Side-chain swaps in an antibody Fv against a bacterial glutaredoxin

The starting design is an antibody Fv, a VH paired with a VL, and it has no reliably predicted way of sitting on its target, a bacterial glutaredoxin. Every structure and binding effect here comes from computation, not experiment.

Target: MKKVTVYTMNCCPYCTAAKKLLQQKGLTFEEVLVAEDDDATWKRLEKETGFKSMPQIFIGEKFVGGYTELARLDQSGELDELVK

Starting Fv: VH: QVQLVQSGAEVKKPGSSVKVSCKASGYSFTNDIMHWVRQAPGQGLEWMGWIYVWDGDTQYNEKFKGRVTITADKSTSTAYMELSSLRSEDTAVYYCARNLFSEMYWGQGTTVTVSS VL: DIQMTQSPSSLSASVGDRVTITCKASQNIRSQLAWYQQKPGKAPKSLISSADTLQSGVPSRFSGSGSGTDFTLTISSLQPEDFATYFCQQKFGDTPTFGQGTKVEIK

Co-folded model of the target and the binder:
């Protein structure tokens, strides 16, 4: 099972949605809550992924996107393959 | 094409309740979040709450002090917002909206007028 | 709650003018800011997300900038269809909040 990492922020409905989807699938994940003033982490993530928003979801080292991308992977069955 | 079609205008007396419906089509209603936002005449937009449609969990703006209830019916792809103990300051256009954080699709709005 | 203050509250402009609208947040919201356009009797329309990301189908004359507390919406060459009210919204705090709006009127 590959490690699933979810970068989140406070007051983030789609962060909650991503975590709920993973929990419903029975997948364990690490949540990394990024503080609003953690400029270094926000800048690093934007440089790595091109995304300025949360959540940012990784399966192993692979960035898969935010909630919308995760939901699409689940609906297609690809999520089950990616975590193997 | 995403469509959000809301119920018609309502005229209510103070102290009563109103329930506005929002029928969704053109996307995966069950796997998304539905927001409710209102706009009083000549005023800005005010977020009321949202629902995680797949499990029915909700979050509300504290301003409404438990007067708002948001629900969804997955079988009809319809979200509902009920506001109770209506006051004259609740006169507004009420919108359902999908996906406030990326691309926004708004219902046409439902005018609710509260008058004695 | 995070308070969003827009300026100006209204402005008059001519077709072809460059229009600048500002939005100030009461605390650092990073880039978690959206801009909307609303015409009378219509629902709002998304223009910009994440402070500077233009939404699909929105003309390139619209642009957004800023981070932290100070944000700007710019219309580089105003068109007849751009006369509307514009709102900012923060998506950083516990309760999403909106600016009070800026009405752009024809001169």
């Amino acid at each position: 099972m590959k490690k699933v990492t979810v970068y989140t922020m406070n007051c983030c409905p789609y962060c909650t949605a991503a975590k709920k989807l993973l929990q419903q699938k029975g997948l364990t994940f690490e949540e990394v809550l990024v503080a609003e003033d953690d400029d270094a982490t926000w800048k690093r993530l934007e440089k790595e992924t091109g995304f300025k928003s949360m959540p940012q979801i990784f399966i192993g080292e692979k960035f898969v996107g935010g909630y919308t991308e995760l939901a699409r992977l689940d609906q297609s069955g690809e999520l089950d393959e990616l975590v193997k | 094409q995403v469509q959000l079609v809301q119920s018609g205008a309502e005229v209510k007396k103070p102290g009563s309740s109103v329930k506005v419906s929002c029928k969704a089509s053109g996307y995966s209603f069950t796997n998304d979040i539905m927001h409710w936002v209102r706009q009083a005449p000549g005023q800005g937009l005010e977020w009321m709450g949202w629902i995680y449609v797949w499990d029915g969990d909700t979050q509300y703006n504290e301003k409404f002090k438990g007067r708002v209830t948001i629900t969804a019916d997955k079988s009809t792809s319809t979200a509902y917002m009920e506001l109770s103990s209506l006051r004259s300051e609740d006169t507004a256009v009420y919108y359902c909206a999908r996906n406030l954080f990326s691309e926004m699709y708004w219902g046409q709005g439902t005018t609710v007028t509260v008058s004695s | 709650d995070i308070q969003m203050t827009q300026s100006p509250s209204s402005l008059s402009a001519s077709v072809g003018d460059r229009v600048t609208i500002t939005c100030k947040a009461s605390q650092n919201i990073r880039s978690q800011l959206a801009w909307y356009q609303q015409k009378p009797g219509k629902a709002p329309k998304s223009l910009i997300s994440s402070a500077d990301t233009l939404q699909s189908g929105v003309p390139s004359r619209f642009s957004g900038s800023g981070s932290g507390t100070d944000f700007t919406l710019t219309i580089s060459s105003l068109q007849p269809e751009d006369f509307a009210t514009y709102f900012c919204q923060q998506k950083f705090g516990d309760t999403p909040t909106f600016g009070q709006g800026t009405k752009v009127e024809i001169k």

Numbering is sequential along each chain, and residues without a VH or VL label are the target's. Each mutant is built on the incumbent, the best design so far, and compared with it.

Mutant 1. VH Asp32Met trades a CDR-H1 acid, with no assignable contacts, for a flexible hydrophobic side chain. The swap probably leaves the Fv binding less tightly, going by the prediction. The pose is still uncertain, so no contact explains the drop.

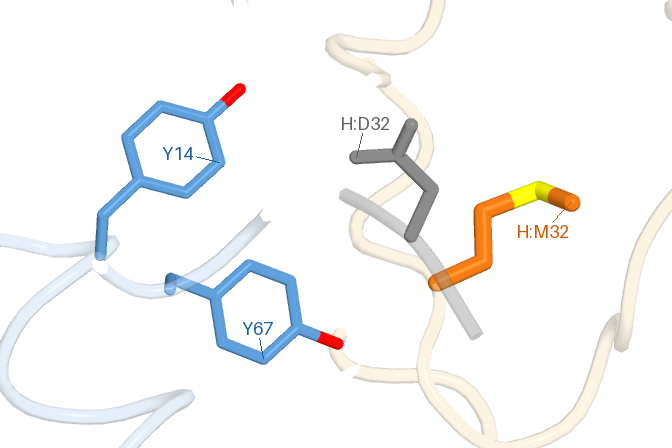
VH Asp32Met near target Tyr14 and Tyr67, with the old side chain gray, the new one orange and target residues blue, as in all close-ups. Each close-up shows one of several predicted models, with close polar atoms joined by dashes; some don't hold up in repeat predictions, and the text doesn't count them.

Mutant 2. Next is VH Ile33Pro, also in CDR-H1 and without known partners. Predicted call: reduces binding. No dependable pose emerges. Proline restricts the backbone and removes an amide hydrogen, which this loop may tolerate poorly.

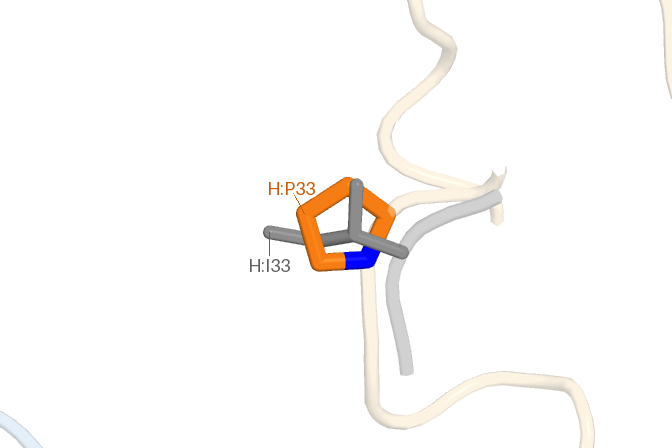
VH Ile33Pro, with the old binder laid onto the new pose and no target residue close enough to draw.

Mutant 3. VL Arg30Gln removes a positive charge from CDR-L1, where contacts are likewise undefined. Checked in silico, it looks like a downgrade. The Fv remains unplaced, so the cause is unclear.

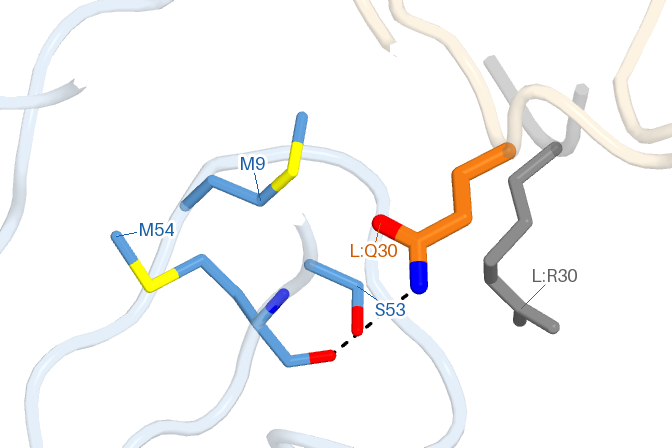
VL Arg30Gln near target Met9, Ser53 and Met54, with the old binder laid onto the new pose.

Mutant 4. VL Asp52Val replaces a CDR-L2 acid, which has no established partner, with a small branched hydrophobe. The modelled Fv probably holds the target less tightly. Again there is no trustworthy interface to interpret.

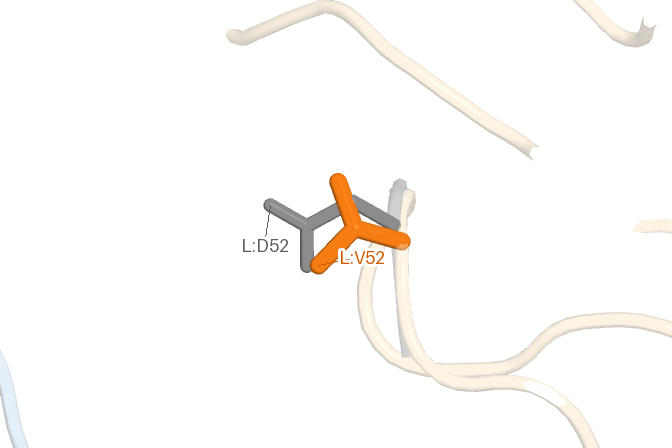
VL Asp52Val, with the old binder laid onto the new pose and no target residue within drawing range.

Mutant 5. VH Tyr52Arg puts a long cation in place of a CDR-H2 aromatic whose contacts are unknown. The predicted call is weaker binding. Docking stays ambiguous, so blaming either the lost ring or the added charge would be a guess.

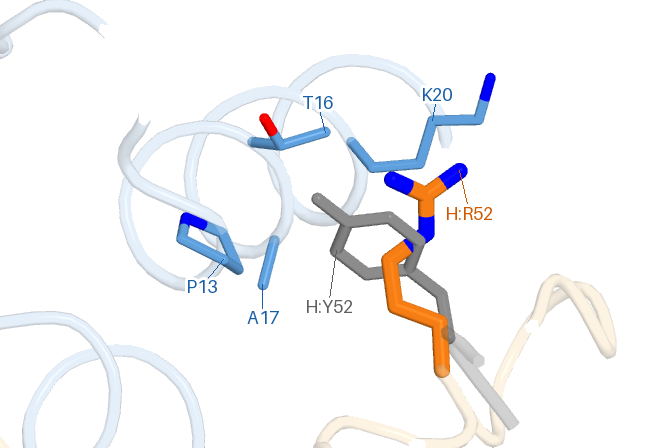
VH Tyr52Arg beside target Pro13, Thr16, Ala17 and Lys20.

Mutant 6. VH Trp50Arg in CDR-H2 comes together with VH Asn99Ile in CDR-H3, and neither old residue has reliable contacts. In silico, the pair looks like a step down. The pose is unresolved, and the two effects cannot be separated.

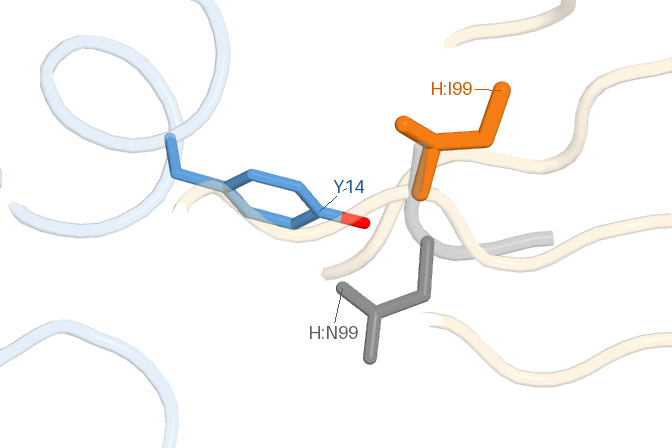
VH Asn99Ile beside target Tyr14.

Mutant 7. VH Asp55Asn neutralizes a CDR-H2 acid with no identified partner while keeping its shape. This probably loosens binding, according to the model. Charge may matter here, but there is no firm pose to show why.

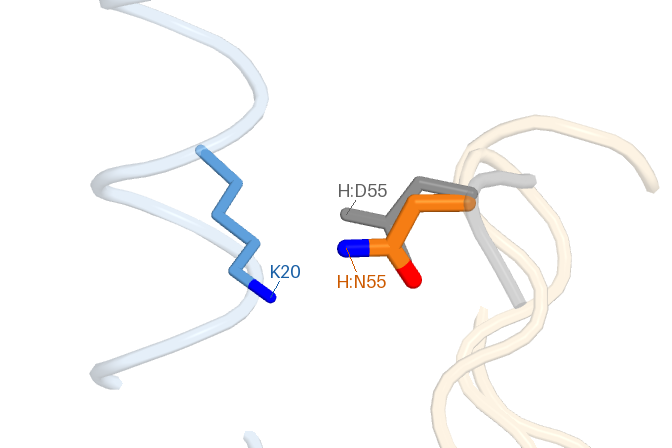
VH Asp55Asn beside target Lys20.

Mutant 8. VH Asp32Leu and VL Asp52Arg remove acids from CDR-H1 and CDR-L2, both still without defined contacts. Predicted call: binding falls, and the Fv again finds no clear seat. Every replacement tried at these positions has lost, hinting that the acids are useful, though neither swap is isolated here. The starting design remains the incumbent.

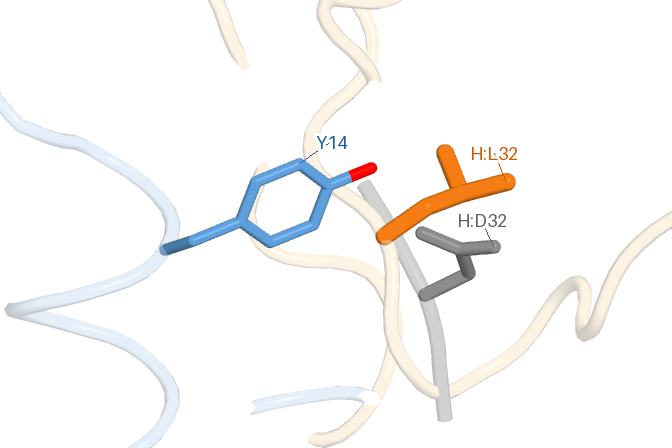
VH Asp32Leu near target Tyr14.

Mutant 9. VH Asn99Asp turns the CDR-H3 amide, which has no assignable contacts, into an acid of similar size. Checked in silico, it looks like a large upgrade. The Fv now docks convincingly, with VH Asp99 hydrogen-bonding to Tyr14 and packing against it. A carboxylate is a stronger acceptor for a tyrosine hydroxyl than an amide is, which may be what anchors the pose. This becomes the incumbent.

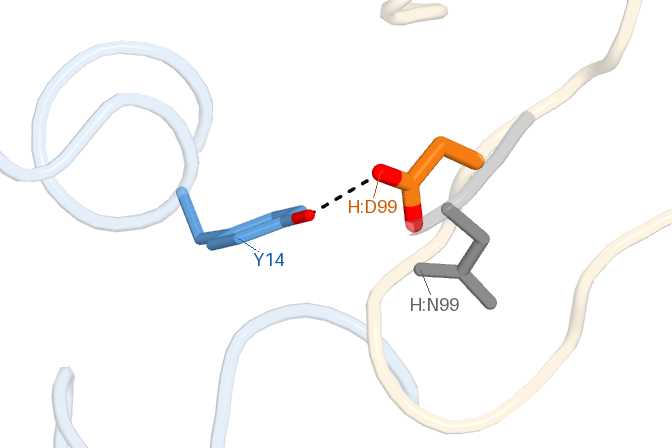
VH Asn99Asp beside target Tyr14.

Mutant 10. VH Asp55His changes a residue that, in the incumbent, lies against Lys20 and forms a salt bridge with it. The prediction is that it probably binds less tightly. Histidine still packs on Lys20, but the salt bridge is gone, suggesting that contact alone cannot replace the charge pair.

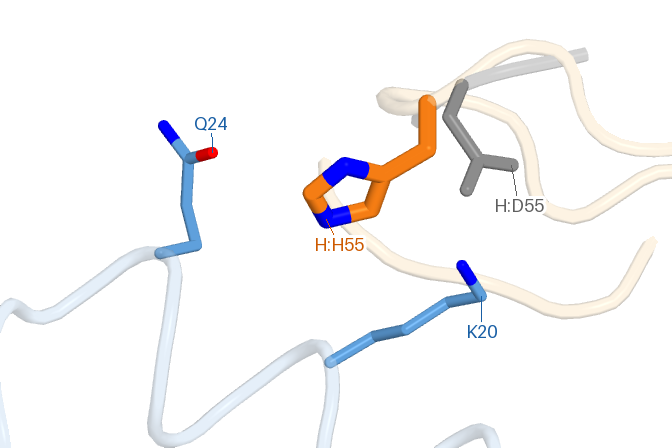
VH Asp55His with target Lys20 and Gln24.

Mutant 11. VH Asp55Lys reverses the charge of that same Lys20 partner. Predicted call: reduces binding. The new lysine only grazes Lys20, plausibly because like charges repel. Asparagine, histidine and lysine all lack the negative charge and all fare worse, so VH Asp55 stays.

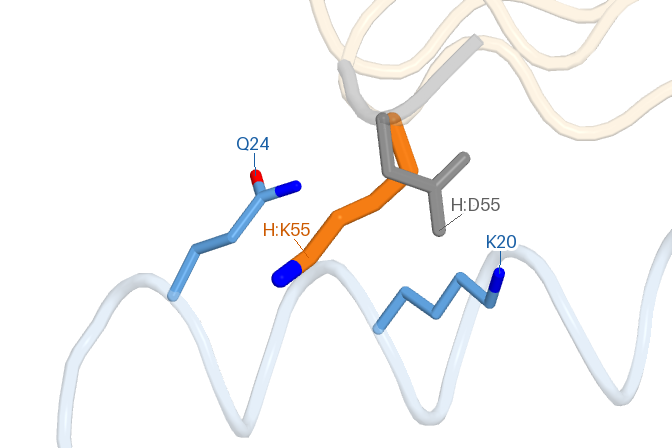
VH Asp55Lys with target Lys20 and Gln24.

Mutant 12. VH Leu100Thr puts a smaller, polar residue in CDR-H3, where leucine packs against Tyr67 and its backbone hydrogen-bonds to Thr68. In silico, this looks like a major downgrade. Threonine merely brushes Tyr14 and Thr68. VH Asp99 loses its packing and side-chain bond to Tyr14, bonding through its backbone instead. VH Ser28 lets go of Gln75, while VL Gln32 gains a bond to the Lys52 backbone. The likely problem is that losing hydrophobic bulk lets the loop shift, disturbing its neighboring anchor.

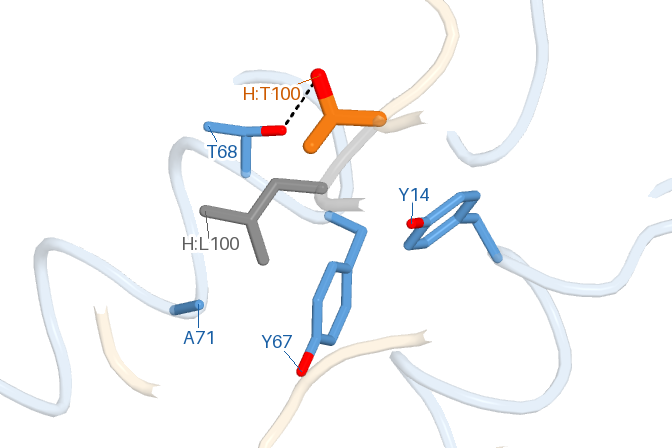
VH Leu100Thr among target Tyr14, Tyr67, Thr68 and Ala71.

Mutant 13. VH Trp50Phe shrinks a CDR-H2 aromatic that makes no consistent contact with the target. The modelled Fv probably binds more tightly. Phenylalanine packs against Pro13, and proline rings make good partners for aromatic faces. Presumably the smaller ring fits where the indole cannot settle. The swap joins VH Asp99 in the new incumbent.

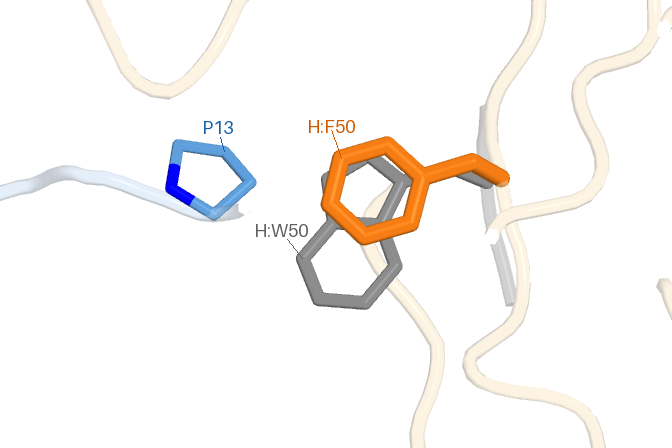
VH Trp50Phe beside target Pro13.

Mutant 14. VL Arg30Lys is paired with VL Gly93Glu in CDR-L3. The arginine hydrogen-bonds to the Glu36 backbone, forms a salt bridge with Asp39 and rests on Trp42, while the glycine only skims Cys11 and Pro13. Predicted call: essentially no change. Lysine keeps those interactions and adds packing on Glu36, and glutamate is as marginal as glycine was. Either cation seems to suit this acidic patch, although offsetting effects are possible. Neither swap is kept.

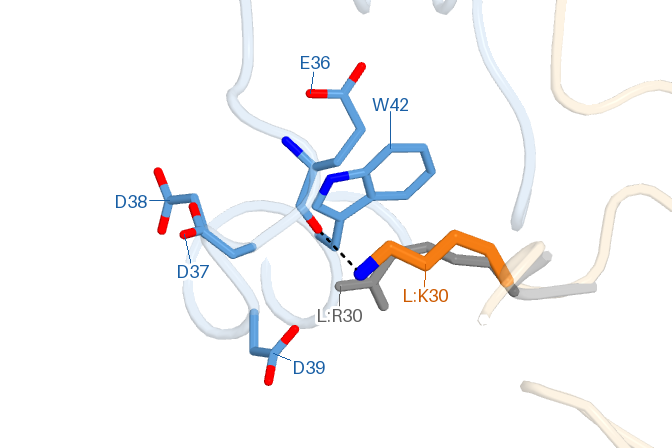
VL Arg30Lys with target Glu36, Asp37, Asp38, Asp39 and Trp42.

Mutant 15. VH Val53Ile in CDR-H2 comes with VH Leu100Ile. The valine has no persistent target contact, and in the present incumbent the leucine packs on Thr68 and bonds to it through its backbone. Checked in silico, the pair looks like an upgrade. VH Ile53 also lacks steady contact, but VH Ile100 packs against Tyr67, Thr68, Ala71 and Arg72, keeping the earlier bond and adding a backbone-to-backbone one with Thr68. VH Asp32 now packs on Tyr67 and bonds to it through both backbone and side chain, while VH Asn31 loses its backbone bond there.

A better fit at VH 100 is a plausible reason, though neither swap is tested alone. Threonine is also beta-branched, so branching would seem to help only with enough hydrophobic bulk. Both swaps carry forward.

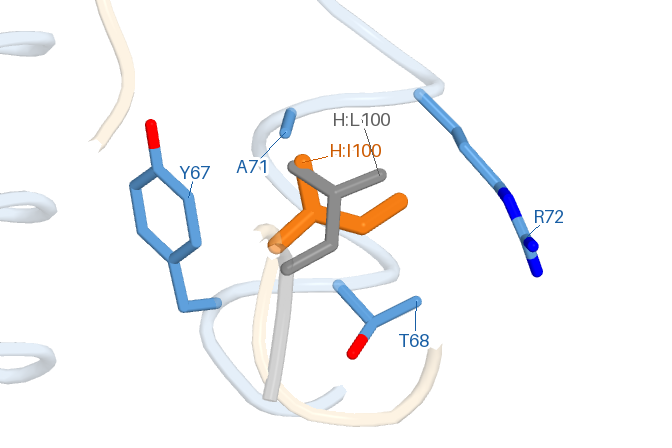
VH Leu100Ile against target Tyr67, Thr68, Ala71 and Arg72.

Mutant 16. VH Asp99Asn restores the original amide in place of the acid that hydrogen-bonds to Tyr14 and packs against it. By the prediction, this probably leaves the Fv binding far less tightly. The pose becomes uncertain again despite the other retained swaps, supporting the idea that the carboxylate anchors the interface. The incumbent stands.

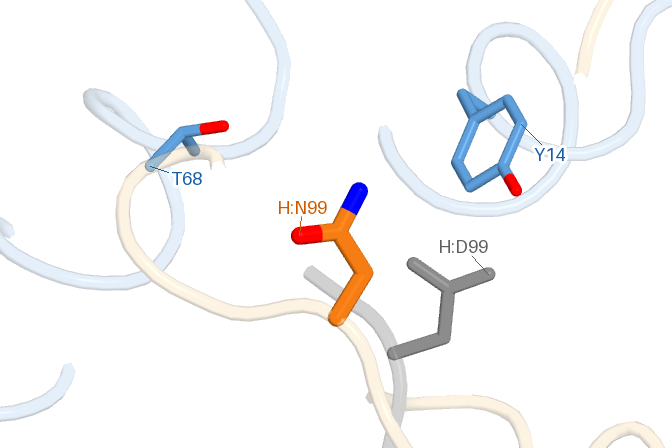
VH Asp99Asn near target Tyr14 and Thr68, with the variant laid onto the earlier design's pose.

The best design overall is mutant 15, carrying VH Trp50Phe, Val53Ile, Asn99Asp and Leu100Ile with an unchanged VL. It has a confidently modelled interface and is predicted to bind far better than the start.

Final Fv: VH: QVQLVQSGAEVKKPGSSVKVSCKASGYSFTNDIMHWVRQAPGQGLEWMGFIYIWDGDTQYNEKFKGRVTITADKSTSTAYMELSSLRSEDTAVYYCARDIFSEMYWGQGTTVTVSS VL: DIQMTQSPSSLSASVGDRVTITCKASQNIRSQLAWYQQKPGKAPKSLISSADTLQSGVPSRFSGSGSGTDFTLTISSLQPEDFATYFCQQKFGDTPTFGQGTKVEIK

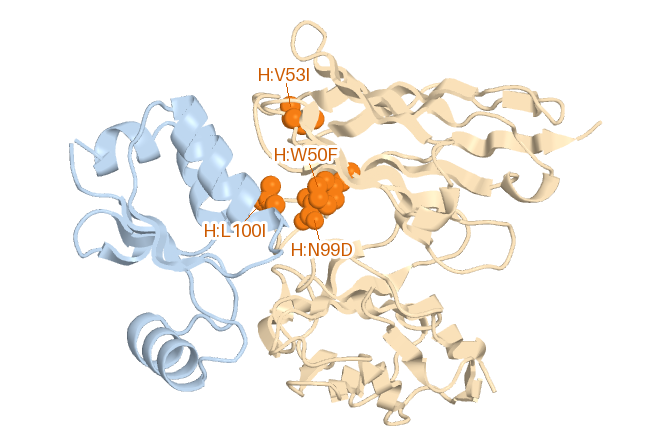
The final complex, with the target pale blue, the binder pale orange and side chains that differ from the start as orange spheres.

So what does this target want? Above all, the predictions favor aspartate at VH 99, facing Tyr14. Next door, they favor a substantial aliphatic side chain at VH 100, lying against the helical surface of Tyr67, Thr68, Ala71 and Arg72. Pro13 suits a compact aromatic at VH 50, with VH Ile33 and VH Tyr52 covering more of that helix.

Around this core, the models favor complementary charges: acids at VH 55 and VH 57 for Lys20, an acid at VL 52 for Lys52, and a cation at VL 30 for Asp39. VH 57 is never varied. The final contacts of VH Asp32, VH Ile33, VH Tyr52, VL Arg30 and VL Asp52 offer possible reasons for the early losses, but only in hindsight, since those mutants had no reliable pose.

The predictions argue against an amide at VH 99, a small polar residue at VH 100, and a neutral or positive residue at VH 55. More tentatively, they also disfavor proline at VH 33, arginine at VH 52, and removing the charges at VH 32, VL 30 and VL 52.